# Nanobody substitutions against an Eggerthella C_GCAxxG_C_C family protein

Target, a C_GCAxxG_C_C family protein from Eggerthella: MGDKAKEAVRLYAKGCTCAQSVLVPFADELGLDEDAALKLAEGYGGGFAATQEMCGAMVSATAIVSHRYSTGVPGDLEGRAVVFGKVRAALGEFEQKYHGVTCFDVLKGERPVPFKCAEKVKDAALIVEKMQKESDAATA

Starting nanobody (VHH), numbered sequentially along the chain: QVQLQESGGGLVQPGGSLRLSCAASGDTSDLVFMGWYRQSPGKQRELVATINLNLGTYHVYSVKGRFTISRENAKNAWYLQMNSLKPEDTGVYYCHAEDLDVEESWGQGTQVTVSS

Here is the predicted structure of the unmutated complex.
Amino acid sequence: MGDKAKEAVRLYAKGCTCAQSVLVPFADELGLDEDAALKLAEGYGGGFAATQEMCGAMVSATAIVSHRYSTGVPGDLEGRAVVFGKVRAALGEFEQKYHGVTCFDVLKGERPVPFKCAEKVKDAALIVEKMQKESDAATA
Amino acid sequence: QVQLQESGGGLVQPGGSLRLSCAASGDTSDLVFMGWYRQSPGKQRELVATINLNLGTYHVYSVKGRFTISRENAKNAWYLQMNSLKPEDTGVYYCHAEDLDVEESWGQGTQVTVSS
């Protein structure tokens, strides 16, 4: 398991939301200190403030993928297609294992509780690390 | 490897109390969640309570207010204080742990029987 995925699990075990847990290990890459990353991500926990919408771990994974691969140019449709493709691939991998991408679906209708998503946190971080490793190898 | 050993189960009358103990041995430094599950006859194993690295606790609704999970870091041990026991609490109680790789460890189980 990669170093970012282990850090994500440790943060989750220390009480971070699933979203904080995935985002914080990548804070340096995002140009954020830890405090800023924690504050930015907290509200996405429990699928947007425990409403069980989109999985908060995958929200953070998406933010990391977007930051890494976006050109940052509004209206760059070719660049956007690359980002959307990578995000859809990440969501597809997650959905293949958990049969859904919402907090509701991945918890099989159970309420979010502070320990149940360690594997989702791990997997979201692993998906990002794998994607970055593969893209770095392709440009070397 | 992590090995888990439960103790403290037994027979008790309704309204009584028991304290379960879990001792962990082996490579315990990476444990991040520690908890208790139970399995009643004819049912699936279910979560009872869990405690995290910052001593934050969660208890399922059916035991909230009656059971209390706690942890003793120096002894690699965690406990389940069970008060106001009911016949529906009867079952085999398993201690459970997860590590940083999200790998699970389970004890062998200890029987708790609540009956007059």

Every structure and binding outcome described here was computationally predicted rather than measured.

## 1. N52D + L100V

The binder's N52 (CDR2) rested against target A13, and its L100 (CDR3) against target V9 and R10. This candidate came out ahead of the starting design in the prediction and became the reference, the best design so far. D52 and V100 kept those contacts, and V100 also reached target K6. Elsewhere, binder D30 formed a salt bridge with target R10, Y58 met target F115, and D101 made a backbone hydrogen bond to target K122. The smaller valine or added negative charge may have suited this basic helix, but their effects were not separated.

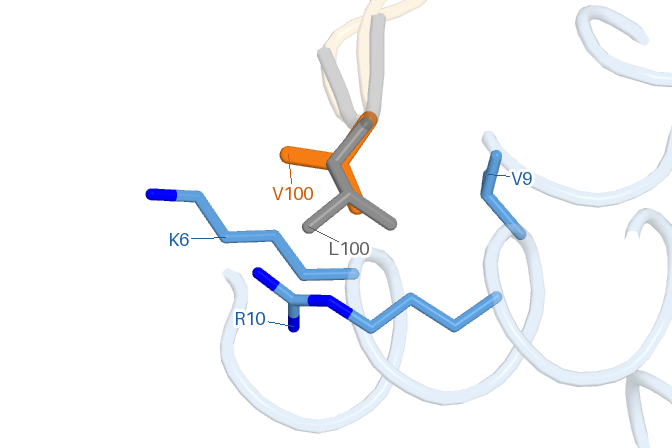
L100V beside target K6, V9 and R10, with the old side chain gray, the new one orange and target residues blue. Throughout, dashed lines are the polar contacts of just the one model drawn; the text counts only contacts that most of the models share.

## 2. Y58A

Binder Y58 (CDR2) lay against the target loop at V113, P114 and F115. With alanine there, the prediction fell far behind the reference. No reliable pose emerged, probably because a methyl group could not replace the ring's broad nonpolar surface.

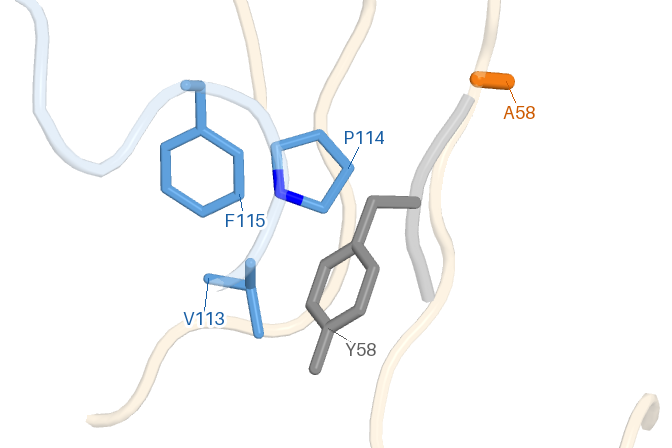
Y58A laid onto the earlier design's pose, with target V113, P114 and F115.

## 3. D30Y + V102I

Binder D30 (CDR1) paired with target R10, while V102 (CDR3) nestled among target V9, A118, E119 and K122. The candidate came out far behind in the prediction. Its placement was uncertain, and either the lost charge pair or crowding by isoleucine could have been responsible.

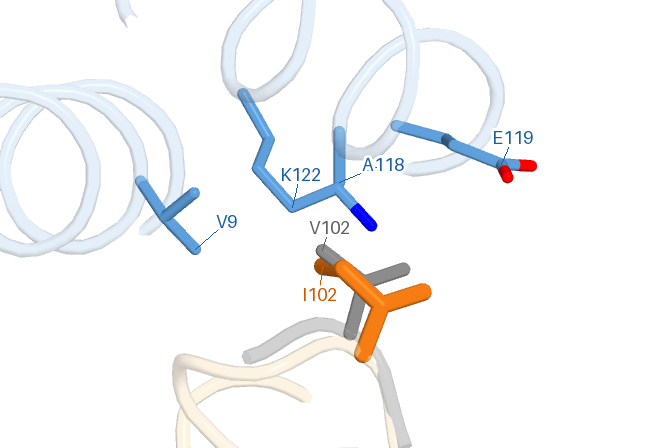
V102I with target V9, A118, E119 and K122.

## 4. F33W + L53M

Binder F33 (CDR1) touched target Y12, A13 and F115. L53 (CDR2) contacted target A13 and K14, with a backbone-to-backbone hydrogen bond to A13. Together the substitutions put the candidate far behind in the prediction. It had no dependable pose, leaving open whether the larger ring or the more flexible methionine was responsible.

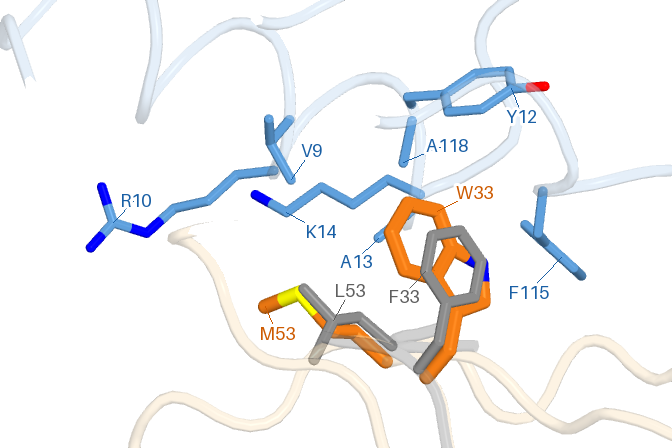
F33W + L53M with target residues including Y12, A13, K14 and F115.

## 5. D101E

Binder D101 (CDR3) made a backbone hydrogen bond to target K122. The candidate came out level in the prediction, and the reference stayed. The longer glutamate touched target M1 and formed a salt bridge with K6. Losing the K122 bond and binder Y58's contact with target P114 may have offset those gains.

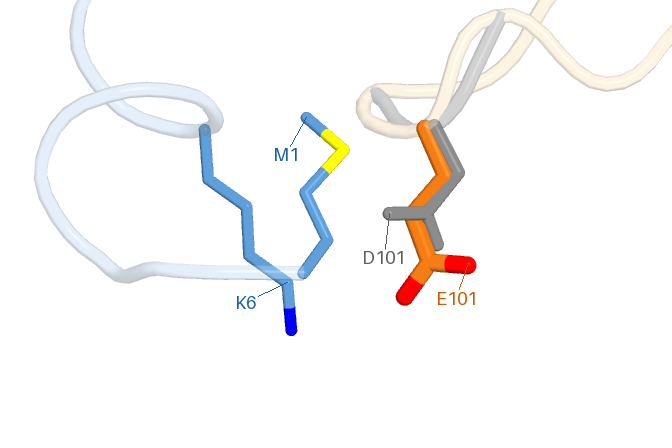
D101E with target M1 and K6.

## 6. F33Y + V100L

Binder F33 sat against target Y12, A13 and F115, and V100 against target K6, V9 and R10. The prediction placed this pair far behind the reference. No trustworthy pose was found. Leucine had been accommodated in the starting design, so a poorly placed tyrosine hydroxyl was a plausible but unproven cause.

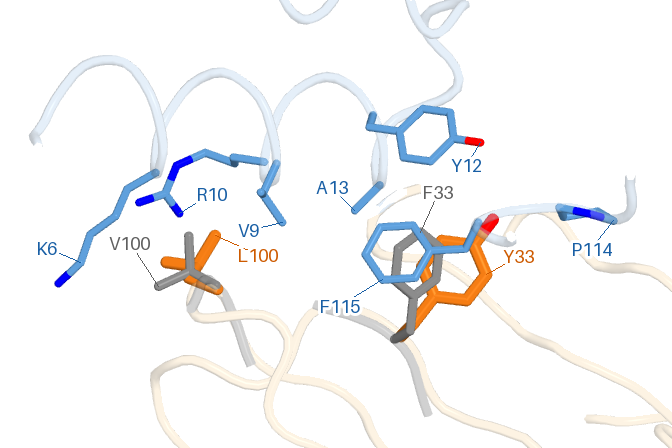
F33Y + V100L with target residues including K6, V9, R10, Y12, A13 and F115.

## 7. E98L

Binder E98 (CDR3) only grazed target A118. Leucine came out ahead in the prediction and was carried forward. L98 settled against target F115, probably a better neighbor for a hydrocarbon than for a carboxylate. Binder F33, L47 and D101 gained contacts with target P114, V113 and M1, respectively, while Y58 left target F115 and D101 lost its bond to target K122.

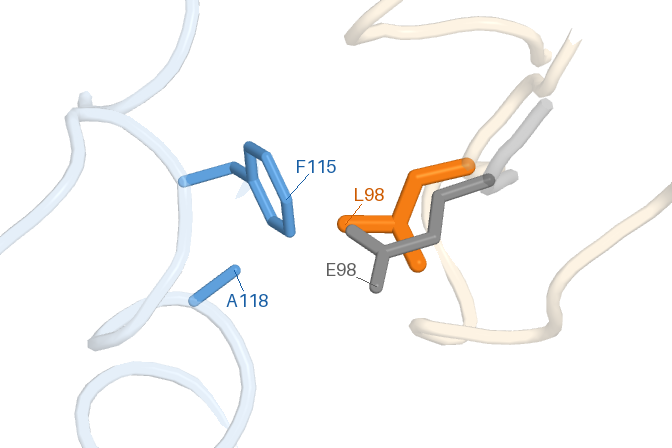
E98L with target F115 and A118.

## 8. F33V + L53G

Binder F33 now touched target P114 as well as Y12, A13 and F115, and L53 still lay along target A13 and K14. This candidate finished far behind in the prediction. It could not be placed reliably. Both substitutions removed nonpolar surface, and glycine may also have loosened the backbone that bonded to target A13.

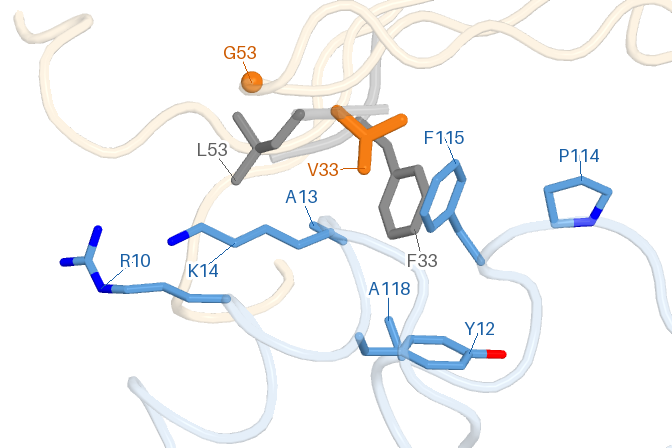
F33V + L53G with target residues including Y12, A13, K14, P114 and F115.

## 9. L55D + D101E

Binder L55 (CDR2) had no persistent target contact, and D101 touched target M1. The pair came out ahead in the prediction and became the new reference. D55 likewise made no lasting contact. E101 touched target M1 and K6, combining a K6 salt bridge with a backbone hydrogen bond to target K122. Binder H96 gained contact with target F115, while N54 lost its hydrogen bond to the backbone of target K14.

Engaging both lysines may have helped, as might replacing a presumably exposed leucine. D101E alone had been neutral, but before E98L was present, so neither substitution could take sole credit.

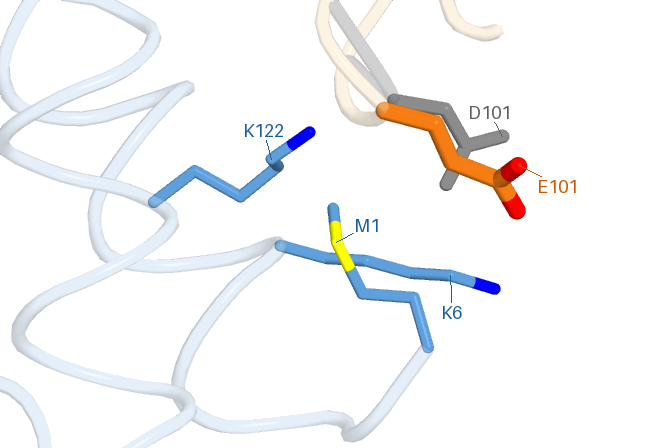
D101E with target M1, K6 and K122.

## 10. N54R + G56A

In the binder's CDR2, N54 leaned on target K14 and G56 had no regular partner. The prediction was essentially unchanged, and neither substitution was kept. R54 retained the K14 contact and A56 added none, suggesting tolerant positions.

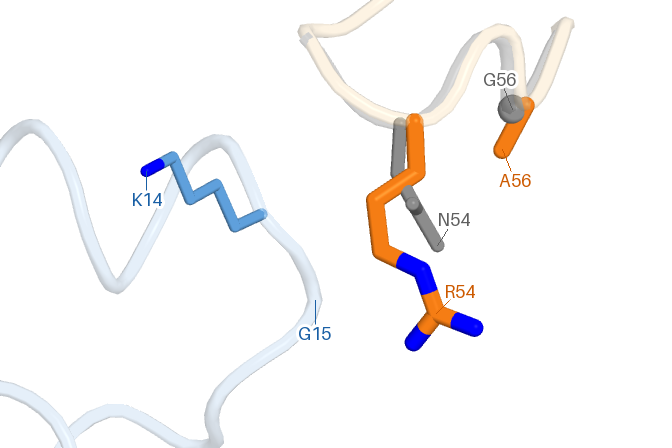
N54R + G56A with target K14 and G15.

## 11. F33W + N54R

Binder F33 contacted target Y12, A13 and F115, and N54 contacted target K14. This candidate drew level with the reference in the prediction and was not adopted. Both new residues kept the same partners, so tryptophan apparently could fit. That cast suspicion on L53M in candidate 4, although the reference had since changed.

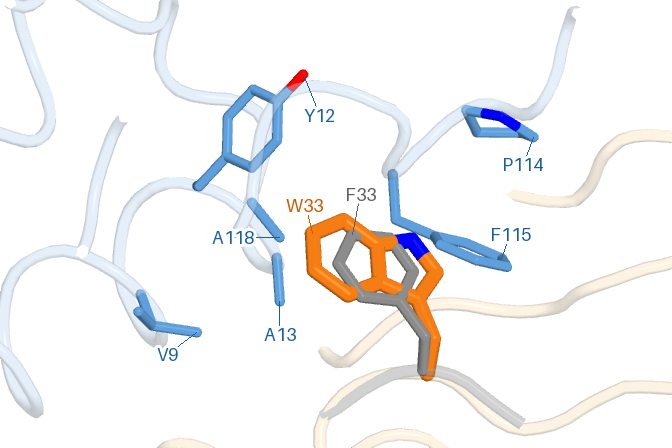
F33W with target residues including Y12, A13 and F115.

## 12. D99A

Binder D99 (CDR3) made only marginal contact with target V9. Alanine nevertheless came out behind in the prediction. A99 had no stable contact, and binder V32, L47 and H96 lost target R10, V113 and F115, respectively. These scattered losses suggested that aspartate helped shape CDR3, though its own contact did not explain them.

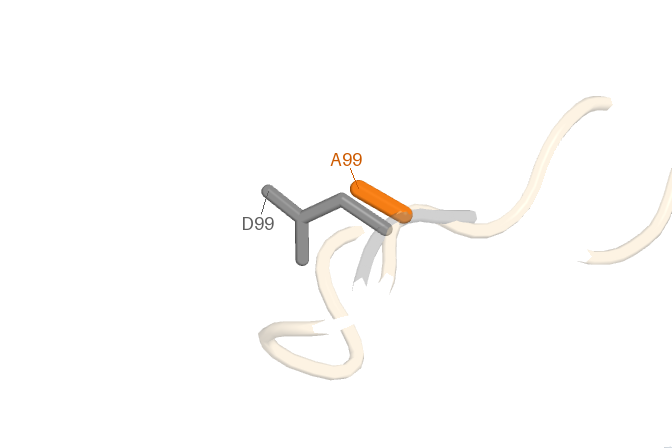
D99A, with no target residue close enough to be drawn.

## 13. D30Q + F33T

Binder D30 formed the salt bridge with target R10, and F33 spanned target Y12, A13 and F115. In the prediction, the candidate trailed far behind. Q30 made only a hydrogen bond to R10, and T33 kept only F115. Binder V32 shifted from target R10 to F115, T50 and H96 lost F115, and N54 regained its bond to the backbone of target K14. Loss of the charge, the ring or both probably accounted for the decline.

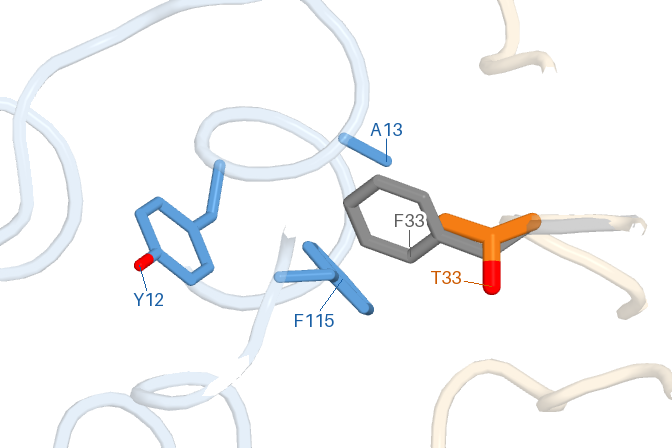
F33T with target Y12, A13 and F115.

## 14. G56A

Binder G56 had no consistent contact with the target. Alanine came out neither ahead nor behind in the prediction and was not retained. It too lacked a partner, so the added methyl apparently mattered little.

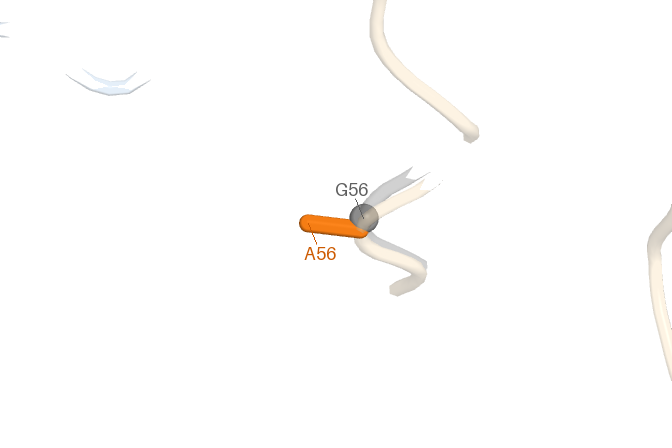
G56A, with no target residue near enough to be shown.

## 15. V32N + D52F

Binder V32 (CDR1) touched target R10 and A13, and D52 also met A13. The substitutions left the candidate far behind in the prediction. Without a credible pose, neither a polar amide at a packing site nor a bulky ring replacing the acid could be singled out.

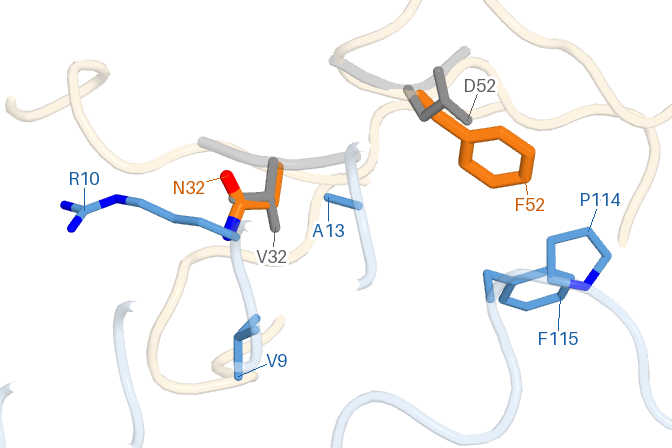
V32N + D52F with target residues including R10 and A13.

## 16. V32W + T50M

Binder V32 bordered target R10 and A13, while T50 (CDR2) lay against target P114 and F115. The candidate fell far behind in the prediction. No convincing pose was obtained. Both side chains grew, and either may have overfilled a close fit.

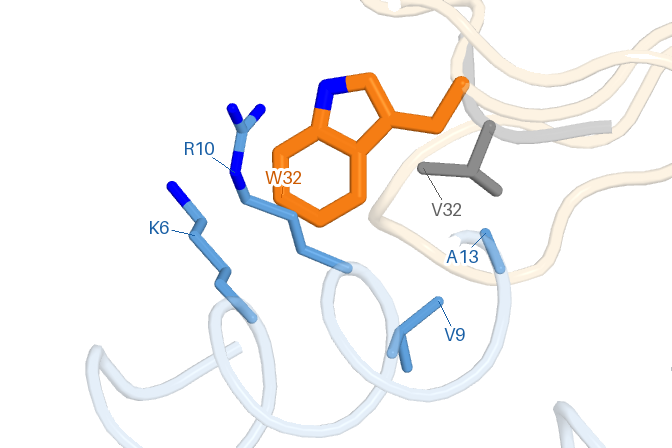
V32W with target K6, V9, R10 and A13.

## 17. Y58T + H96D

Binder Y58 rested on target P114, and H96 (CDR3) on target F115. The prediction put this candidate far behind the reference. T58 only brushed P114, while D96 stayed against F115 and binder E104 joined it there. Losing the tyrosine ring, as in candidate 2, may have hurt, as may placing acids against an aromatic side chain.

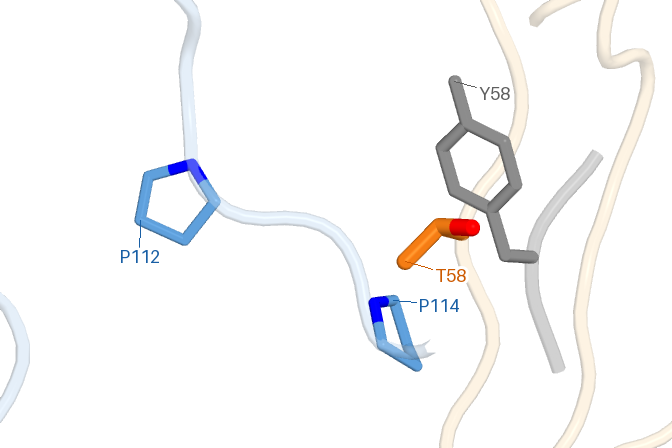
Y58T with target P112 and P114.

## Final design and what the target favors

Candidate 9 was the best design overall. It carried N52D + L55D + E98L + L100V + D101E and came out far ahead of the start in the prediction, with a confidently modelled interface.

Final sequence: QVQLQESGGGLVQPGGSLRLSCAASGDTSDLVFMGWYRQSPGKQRELVATIDLNDGTYHVYSVKGRFTISRENAKNAWYLQMNSLKPEDTGVYYCHALDVEVEESWGQGTQVTVSS

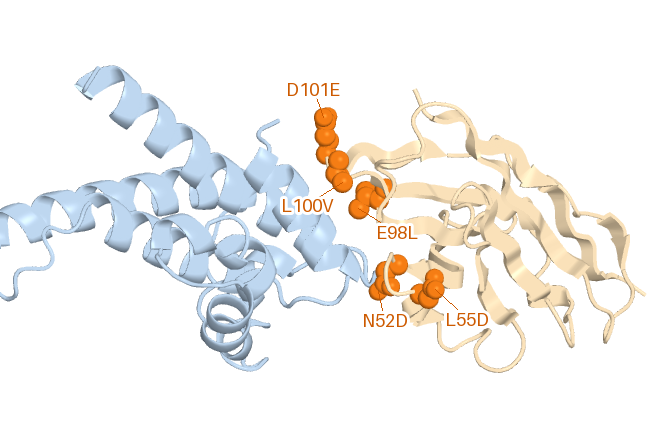
The final complex, with the target pale blue, the binder pale orange and side chains that differ from the start as orange spheres.

The predictions favored nonpolar and aromatic cover for the target's V113–F115 loop, supplied by binder F33, framework L47, T50, Y58, H96 and L98. Leucine outperformed glutamate at binder position 98, and tyrosine was much preferred to alanine at 58. At 33, phenylalanine or tryptophan could bridge this loop and target Y12 and A13.

Along the target's K6–K14 helix, the favored design placed compact binder residues V32, D52 and V100, with L53 making a backbone hydrogen bond to target A13. Binder V102 fitted between this helix and the one bearing target A118, E119 and K122. Binder acids met the target's positive charges, D30 pairing with R10 and E101 with K6.

The predictions argued against trimming binder Y58 or D99 to alanine, while positions 54 and 56 tolerated the changes tried. On the weaker evidence of paired substitutions, they also discouraged removing the charge at binder position 30, shrinking 33 or making it tyrosine, replacing L53, putting an acid at 96, and adding bulk at 32, 50, 52, 100 or 102.